Engineer: This site on a Rhodospirillales aldolase mixes aromatic and aliphatic side chains with charged ones. How does a helical minibinder cover the greasy parts while accommodating the charges?

The target is: MTVFDDREKAFEAKFHLDQEMEFKVRVRRDKLLGLWAADKMGISGDAARTYALSVVDVEFNGSDHDCGHKVLRDFGANGIAIGEDEIRHRMAVLMEIAREQIYEEMSTGSHGARPT

The 71-residue starting binder is: PPPPGMSPAERRRWYASRIFRDSLRQLYILRRQIAAIEDSGDDSGDARAELRTLRAELEVVKQIFLALLEQ

Analyst: Each step changes one binder residue in the reference, the best design so far. All structures and binding outcomes here are computed, with none measured experimentally.

Engineer: Binder Ser17, in helix 1, grazes target Glu20. Does serine 17 to asparagine gain affinity?

Analyst: No, predicted affinity is about unchanged, so the reference stays. Asn17 has no steady contact, but there is little to lose.

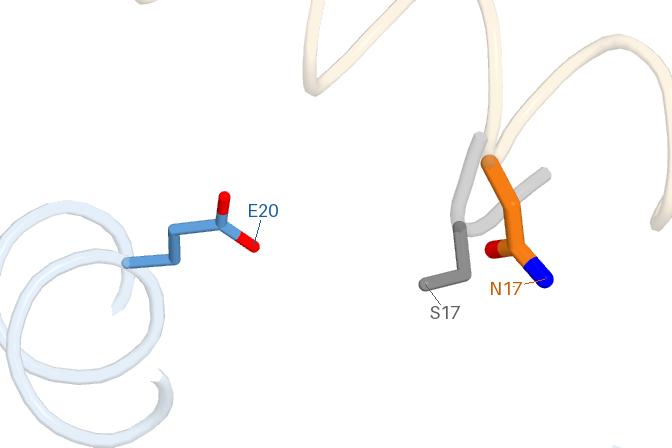
Serine 17 to asparagine near target Glu20, with the old side chain gray, the new one orange and the target blue. Throughout, dashed lines are the polar contacts of just the one model drawn; the text counts only contacts that most of the models share.

Engineer: Binder Phe65, in helix 2, rests against target Phe23 and Phe60. Does phenylalanine 65 to methionine make the binder less sticky?

Analyst: No, it is predicted to be far stickier and becomes the reference. Met65 touches both rings, and its flexible chain may fit them better. Binder Ser17 gains a hydrogen bond to target Glu20, and binder Leu66 reaches target Phe60. Binder Leu24 and Leu58 lose their packing against target Glu20 and Phe60, respectively.

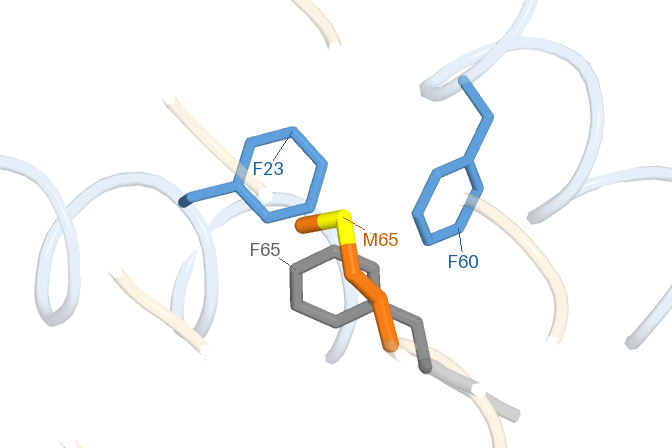
Phenylalanine 65 to methionine, with target Phe23 and Phe60.

Engineer: Binder Ser23, in helix 1, has no steady target contact. How does serine 23 to asparagine affect the bound state?

Analyst: The modelled complex is stabilised, and the change is kept. Asn23 also lacks a lasting contact, and binder Arg31 loses a hydrogen bond to the backbone of target Glu59, so the contacts don't explain the gain.

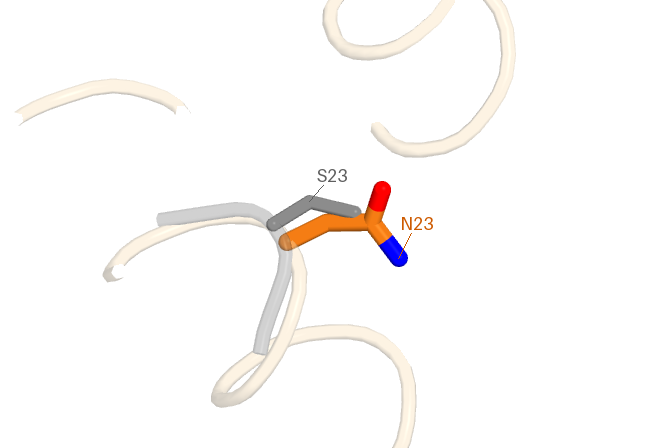
Serine 23 to asparagine, with no target residue close enough to draw.

Engineer: Binder Met65 lies against target Phe23 and Phe60. Does methionine 65 to leucine raise affinity?

Analyst: No, predicted affinity drops sharply, so methionine stays. Leu65 retains only target Phe60, and binder Arg13 leaves target Gly109. Leucine seems too short to span both rings, while phenylalanine reaches them but may be too rigid.

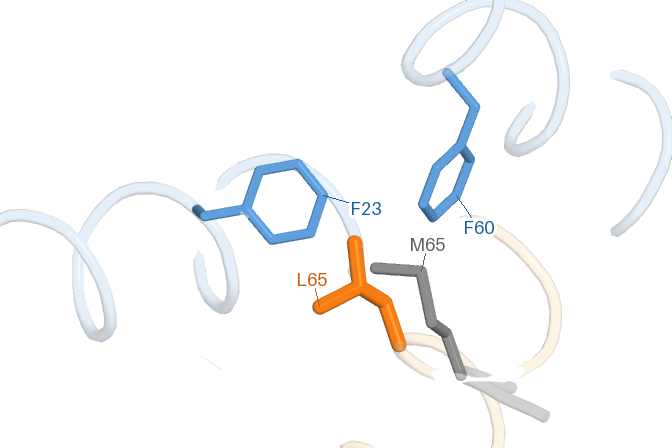
Methionine 65 to leucine, with target Phe23 and Phe60.

Engineer: Binder Leu27 meets the same two rings from helix 1. Is the binder less sticky with leucine 27 to phenylalanine?

Analyst: Yes, far less in the prediction, so leucine stays. Phe27 touches both, but binder Arg31 loses target Gly62. The bulkier ring may disturb a close fit.

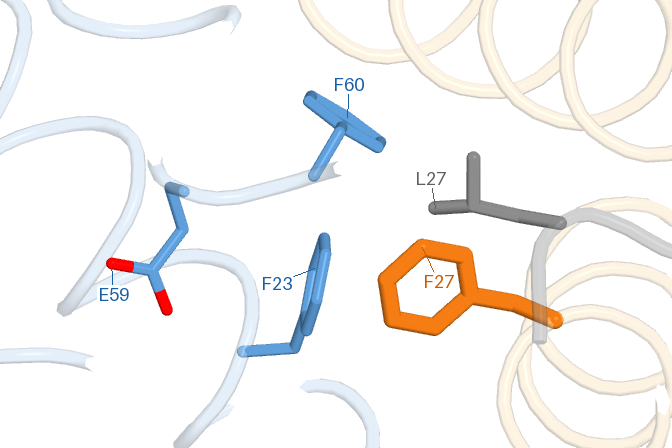
Leucine 27 to phenylalanine, with target Phe23, Glu59 and Phe60.

Engineer: Binder Glu50, in helix 2, makes no lasting target contact. What does glutamate 50 to arginine do to the bound state?

Analyst: Its computed stability is essentially unaltered, and the reference holds. Arg50 finds no partner either, probably too distant for its charge to matter.

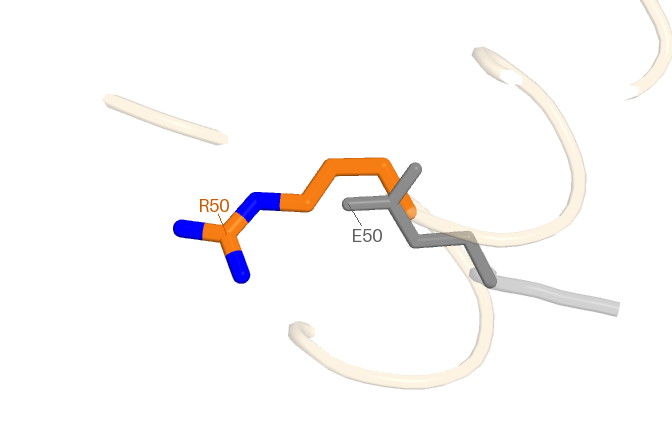
Glutamate 50 to arginine, with no target residue close enough to draw.

Engineer: The binder's terminal Gln71 forms a backbone hydrogen bond with target His111. Does glutamine 71 to serine improve affinity?

Analyst: No, expected affinity is about level, so glutamine remains. Ser71 only brushes target His111 and Gly112, suggesting that this loop contact contributes little.

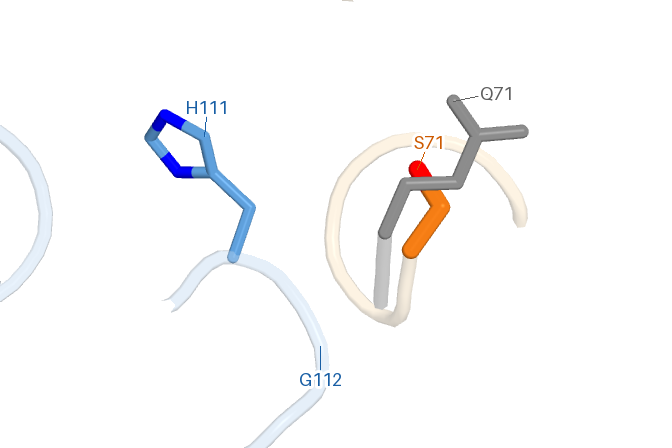
Glutamine 71 to serine, with target His111 and Gly112.

Engineer: Binder Leu69, in helix 2, sits against target Lys24 and Val27. Does leucine 69 to methionine cost any stickiness?

Analyst: No, the binder is predicted to be stickier, and this becomes the reference. Met69 has the same partners, but its longer, flexible chain may settle better against valine and the hydrocarbon stretch of lysine.

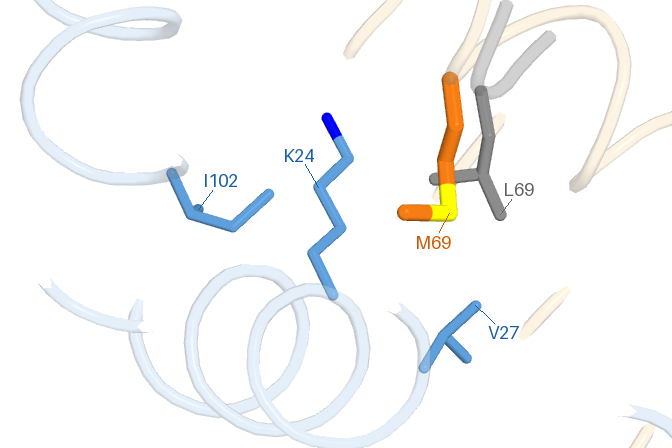
Leucine 69 to methionine, with target Lys24, Val27 and Ile102.

Engineer: Binder Leu24, in helix 1, contacts target Gln19 and Phe23. How would you characterise the bound state with leucine 24 to arginine?

Analyst: It is strongly destabilised in the model, so leucine stays. Arg24 keeps both partners and adds target Glu20, though without a salt bridge. Partly burying a charge probably outweighs the extra contact.

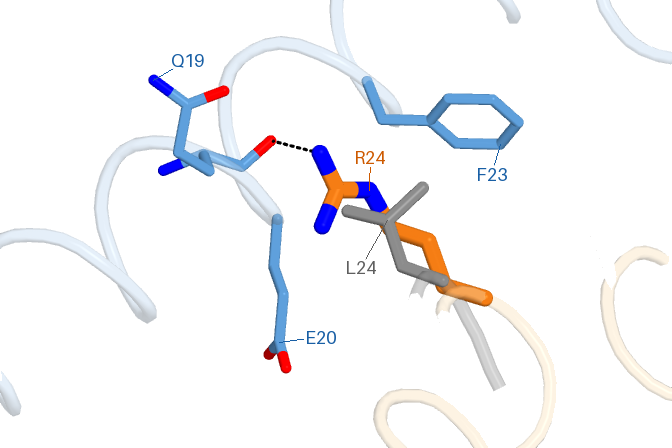
Leucine 24 to arginine, with target Gln19, Glu20 and Phe23.

Engineer: Binder Leu27 still touches target Phe23 and Phe60. Is leucine 27 to isoleucine a gain in affinity?

Analyst: No, it brings a large predicted loss and is dropped. Ile27 keeps only target Phe60. Binder Phe20, Leu24 and Arg31 also lose target Phe23, Gln19 and Asn61, respectively. Since both phenylalanine and an isomer branched nearer the backbone fare poorly, leucine's particular shape seems to matter.

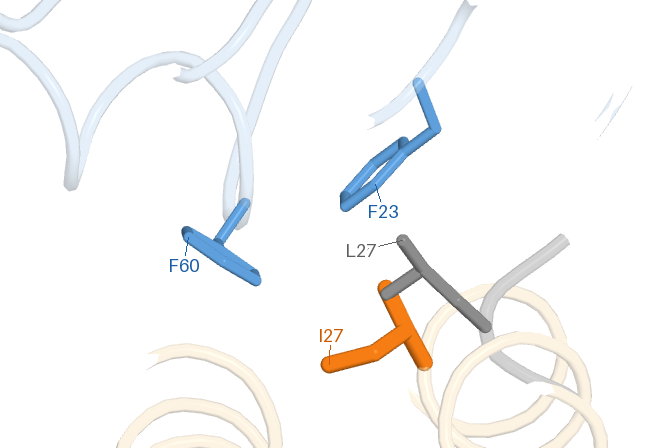
Leucine 27 to isoleucine, with target Phe23 and Phe60.

Engineer: Binder Phe20, in helix 1, covers target Glu20, Phe23 and Lys24. Does phenylalanine 20 to isoleucine leave the binder less sticky?

Analyst: Yes, much less by prediction, so phenylalanine remains. Ile20 reaches only target Glu20, apparently lacking the breadth to cover all three.

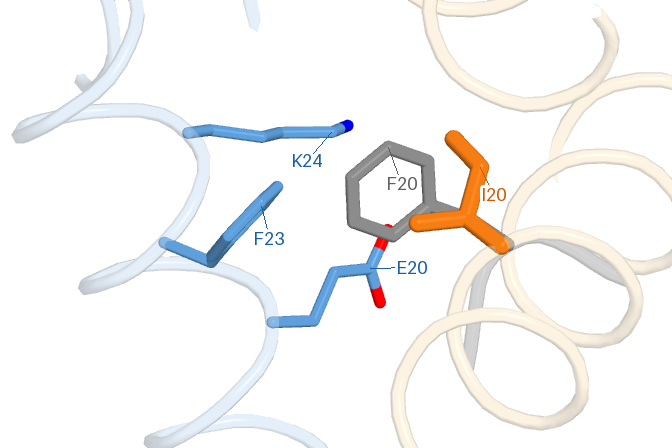
Phenylalanine 20 to isoleucine, with target Glu20, Phe23 and Lys24.

Engineer: Binder Leu66, in helix 2, leans on target Phe60. What is the impact of leucine 66 to phenylalanine on the bound state?

Analyst: The computed complex is greatly destabilised, and the reference stands. Phe66 contacts target Leu53 instead, and binder Arg31 loses target Asn61. The ring may be too large for leucine's place.

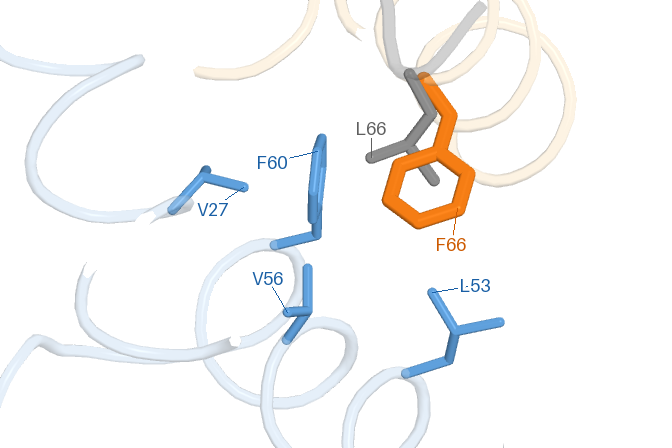
Leucine 66 to phenylalanine, with target Val27, Leu53, Val56 and Phe60.

Engineer: Binder Arg25, in helix 1, skims target His16. Does arginine 25 to glutamine increase affinity?

Analyst: No, predicted affinity hardly moves, so arginine stays. Gln25 has no steady partner, and the original contact is probably too faint to matter.

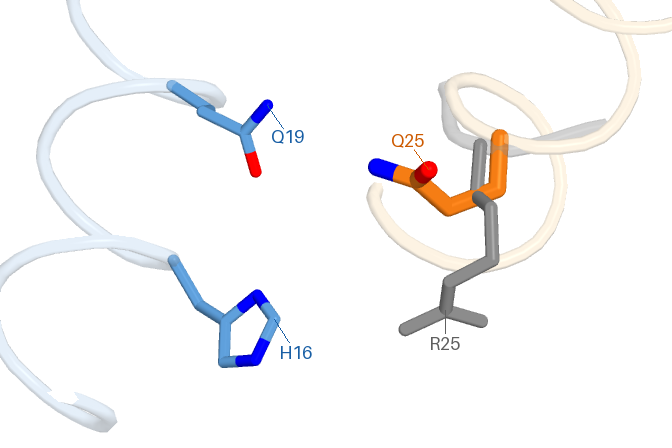
Arginine 25 to glutamine, with target His16 and Gln19.

Engineer: With Met69 now in the binder, its Glu50 still has no steady target contact. Does glutamate 50 to arginine reduce stickiness here?

Analyst: No, the binder is modelled as about equally sticky, and glutamate remains. Arg50 again appears to lie outside the interface.

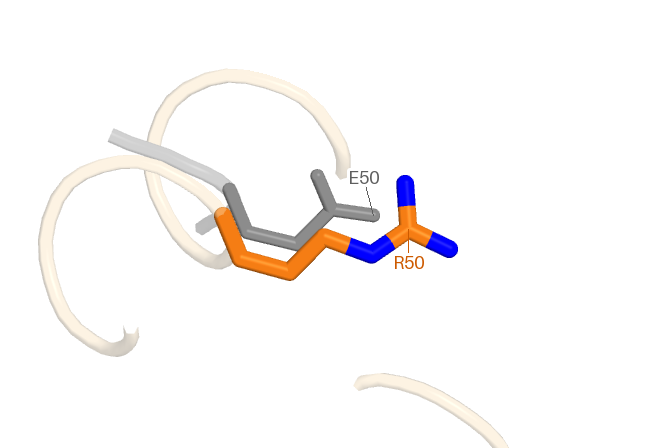
Glutamate 50 to arginine, with no target residue near enough to show.

Engineer: Binder Leu24 rests on target Gln19 and Phe23. How does the bound state respond to leucine 24 to glutamate?

Analyst: It is predicted to be heavily destabilised, so leucine stays. Glu24 keeps only target Phe23, and binder Arg21 loses its packing and salt bridge with target Glu20. Repulsion from that glutamate may contribute, but both charges fare poorly here, suggesting a need for a nonpolar side chain.

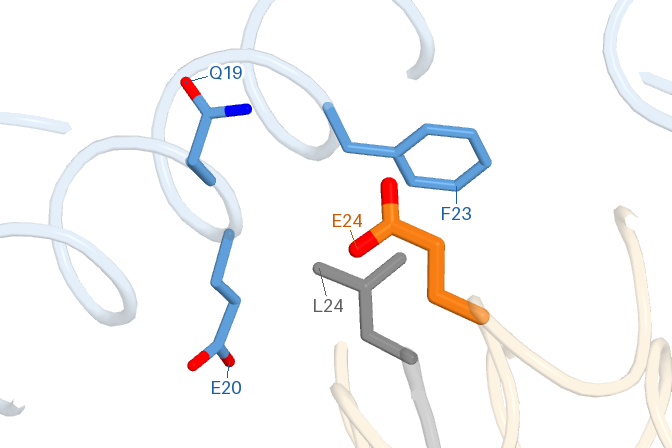
Leucine 24 to glutamate, with target Gln19, Glu20 and Phe23.

Engineer: Binder Arg31, in helix 1, lies along target Asn61 and Gly62. Does arginine 31 to serine add affinity?

Analyst: No, it lowers predicted affinity and is not kept. Ser31 merely grazes target Phe60 and is probably too short to reach arginine's partners.

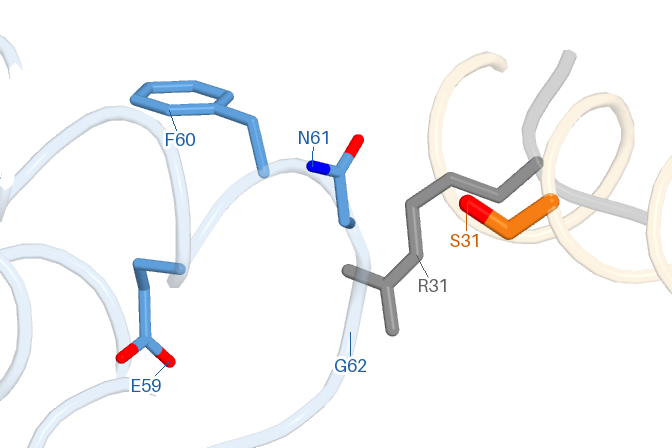
Arginine 31 to serine, with target Glu59, Phe60, Asn61 and Gly62.

Engineer: Binder Ser17 now hydrogen-bonds to target Glu20. Is the binder less sticky after serine 17 to leucine?

Analyst: Yes, it is expected to be less sticky, so serine stays. Leu17 cannot form that bond and only brushes target Lys24. Binder Arg21 loses its salt bridge to target Glu20, while binder Leu24 trades target Gln19 for Glu20. Asparagine is tolerated in the starting design, so this edge may prefer polar side chains.

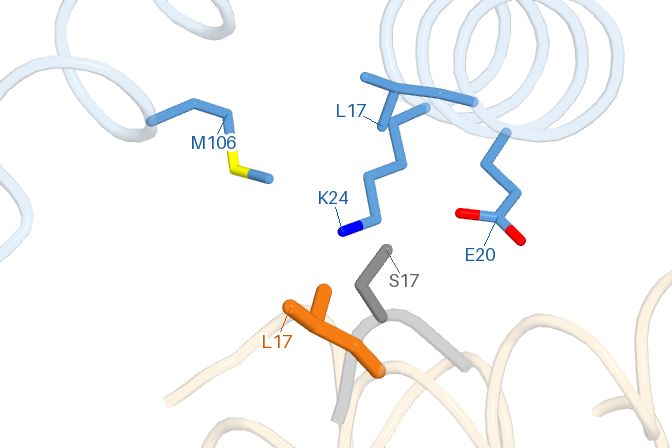
Serine 17 to leucine, with target Leu17, Glu20, Lys24 and Met106.

Engineer: Binder Leu58, in helix 2, lightly touches target Phe60 and Asn61. How does leucine 58 to tyrosine affect the bound state?

Analyst: The modelled complex is far less stable, so leucine remains. Tyr58 and binder Arg31 both gain hydrogen bonds to the backbone of target Phe60, and binder Gln71 packs against target Gly112, but binder Arg31 loses target Asn61. Crowding by the ring is possible, though these contacts don't clearly explain the drop.

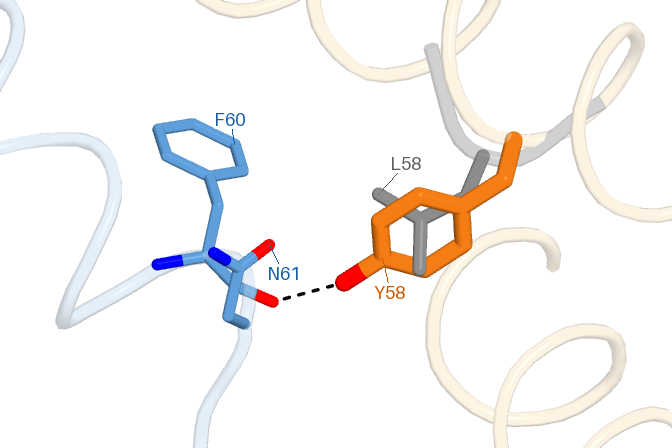
Leucine 58 to tyrosine, with target Phe60 and Asn61.

Engineer: Which design comes out best overall?

Analyst: The one carrying phenylalanine 65 to methionine, serine 23 to asparagine and leucine 69 to methionine. It is predicted to bind far better than the start, with a confidently modelled interface.

Its sequence is: PPPPGMSPAERRRWYASRIFRDNLRQLYILRRQIAAIEDSGDDSGDARAELRTLRAELEVVKQIMLALMEQ

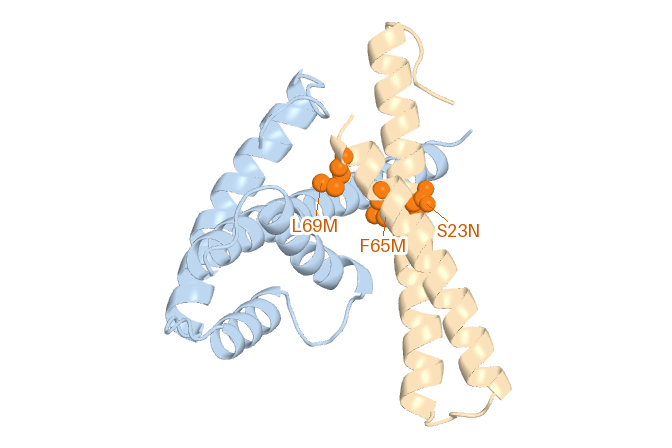
The final complex, with the target pale blue, the binder pale orange and the changed side chains as orange spheres.

Engineer: What does this target want from a binder?

Analyst: The predictions favor closely fitted nonpolar side chains around target Phe23 and Phe60. Binder Leu27 and Met65 touch both, Phe20 and Leu24 cover the first, and Leu66 meets the second. Flexible Met69 suits target Lys24 and Val27.

Around that core, they favor polar Ser17 on the binder beside target Glu20, and long Arg31 reaching target Asn61 and Gly62. Binder Arg21 and Lys62 form salt bridges with target Glu20 and Asp57, though neither is varied. Binder Asn23 helps for unclear reasons, while positions 25, 50 and 71 tolerate the changes tried.

On the binder, the predictions argue against charge at 24, aromatic rings at 27, 58, 65 or 66, isoleucine at 20 or 27, leucine at 17 or 65, and serine at 31.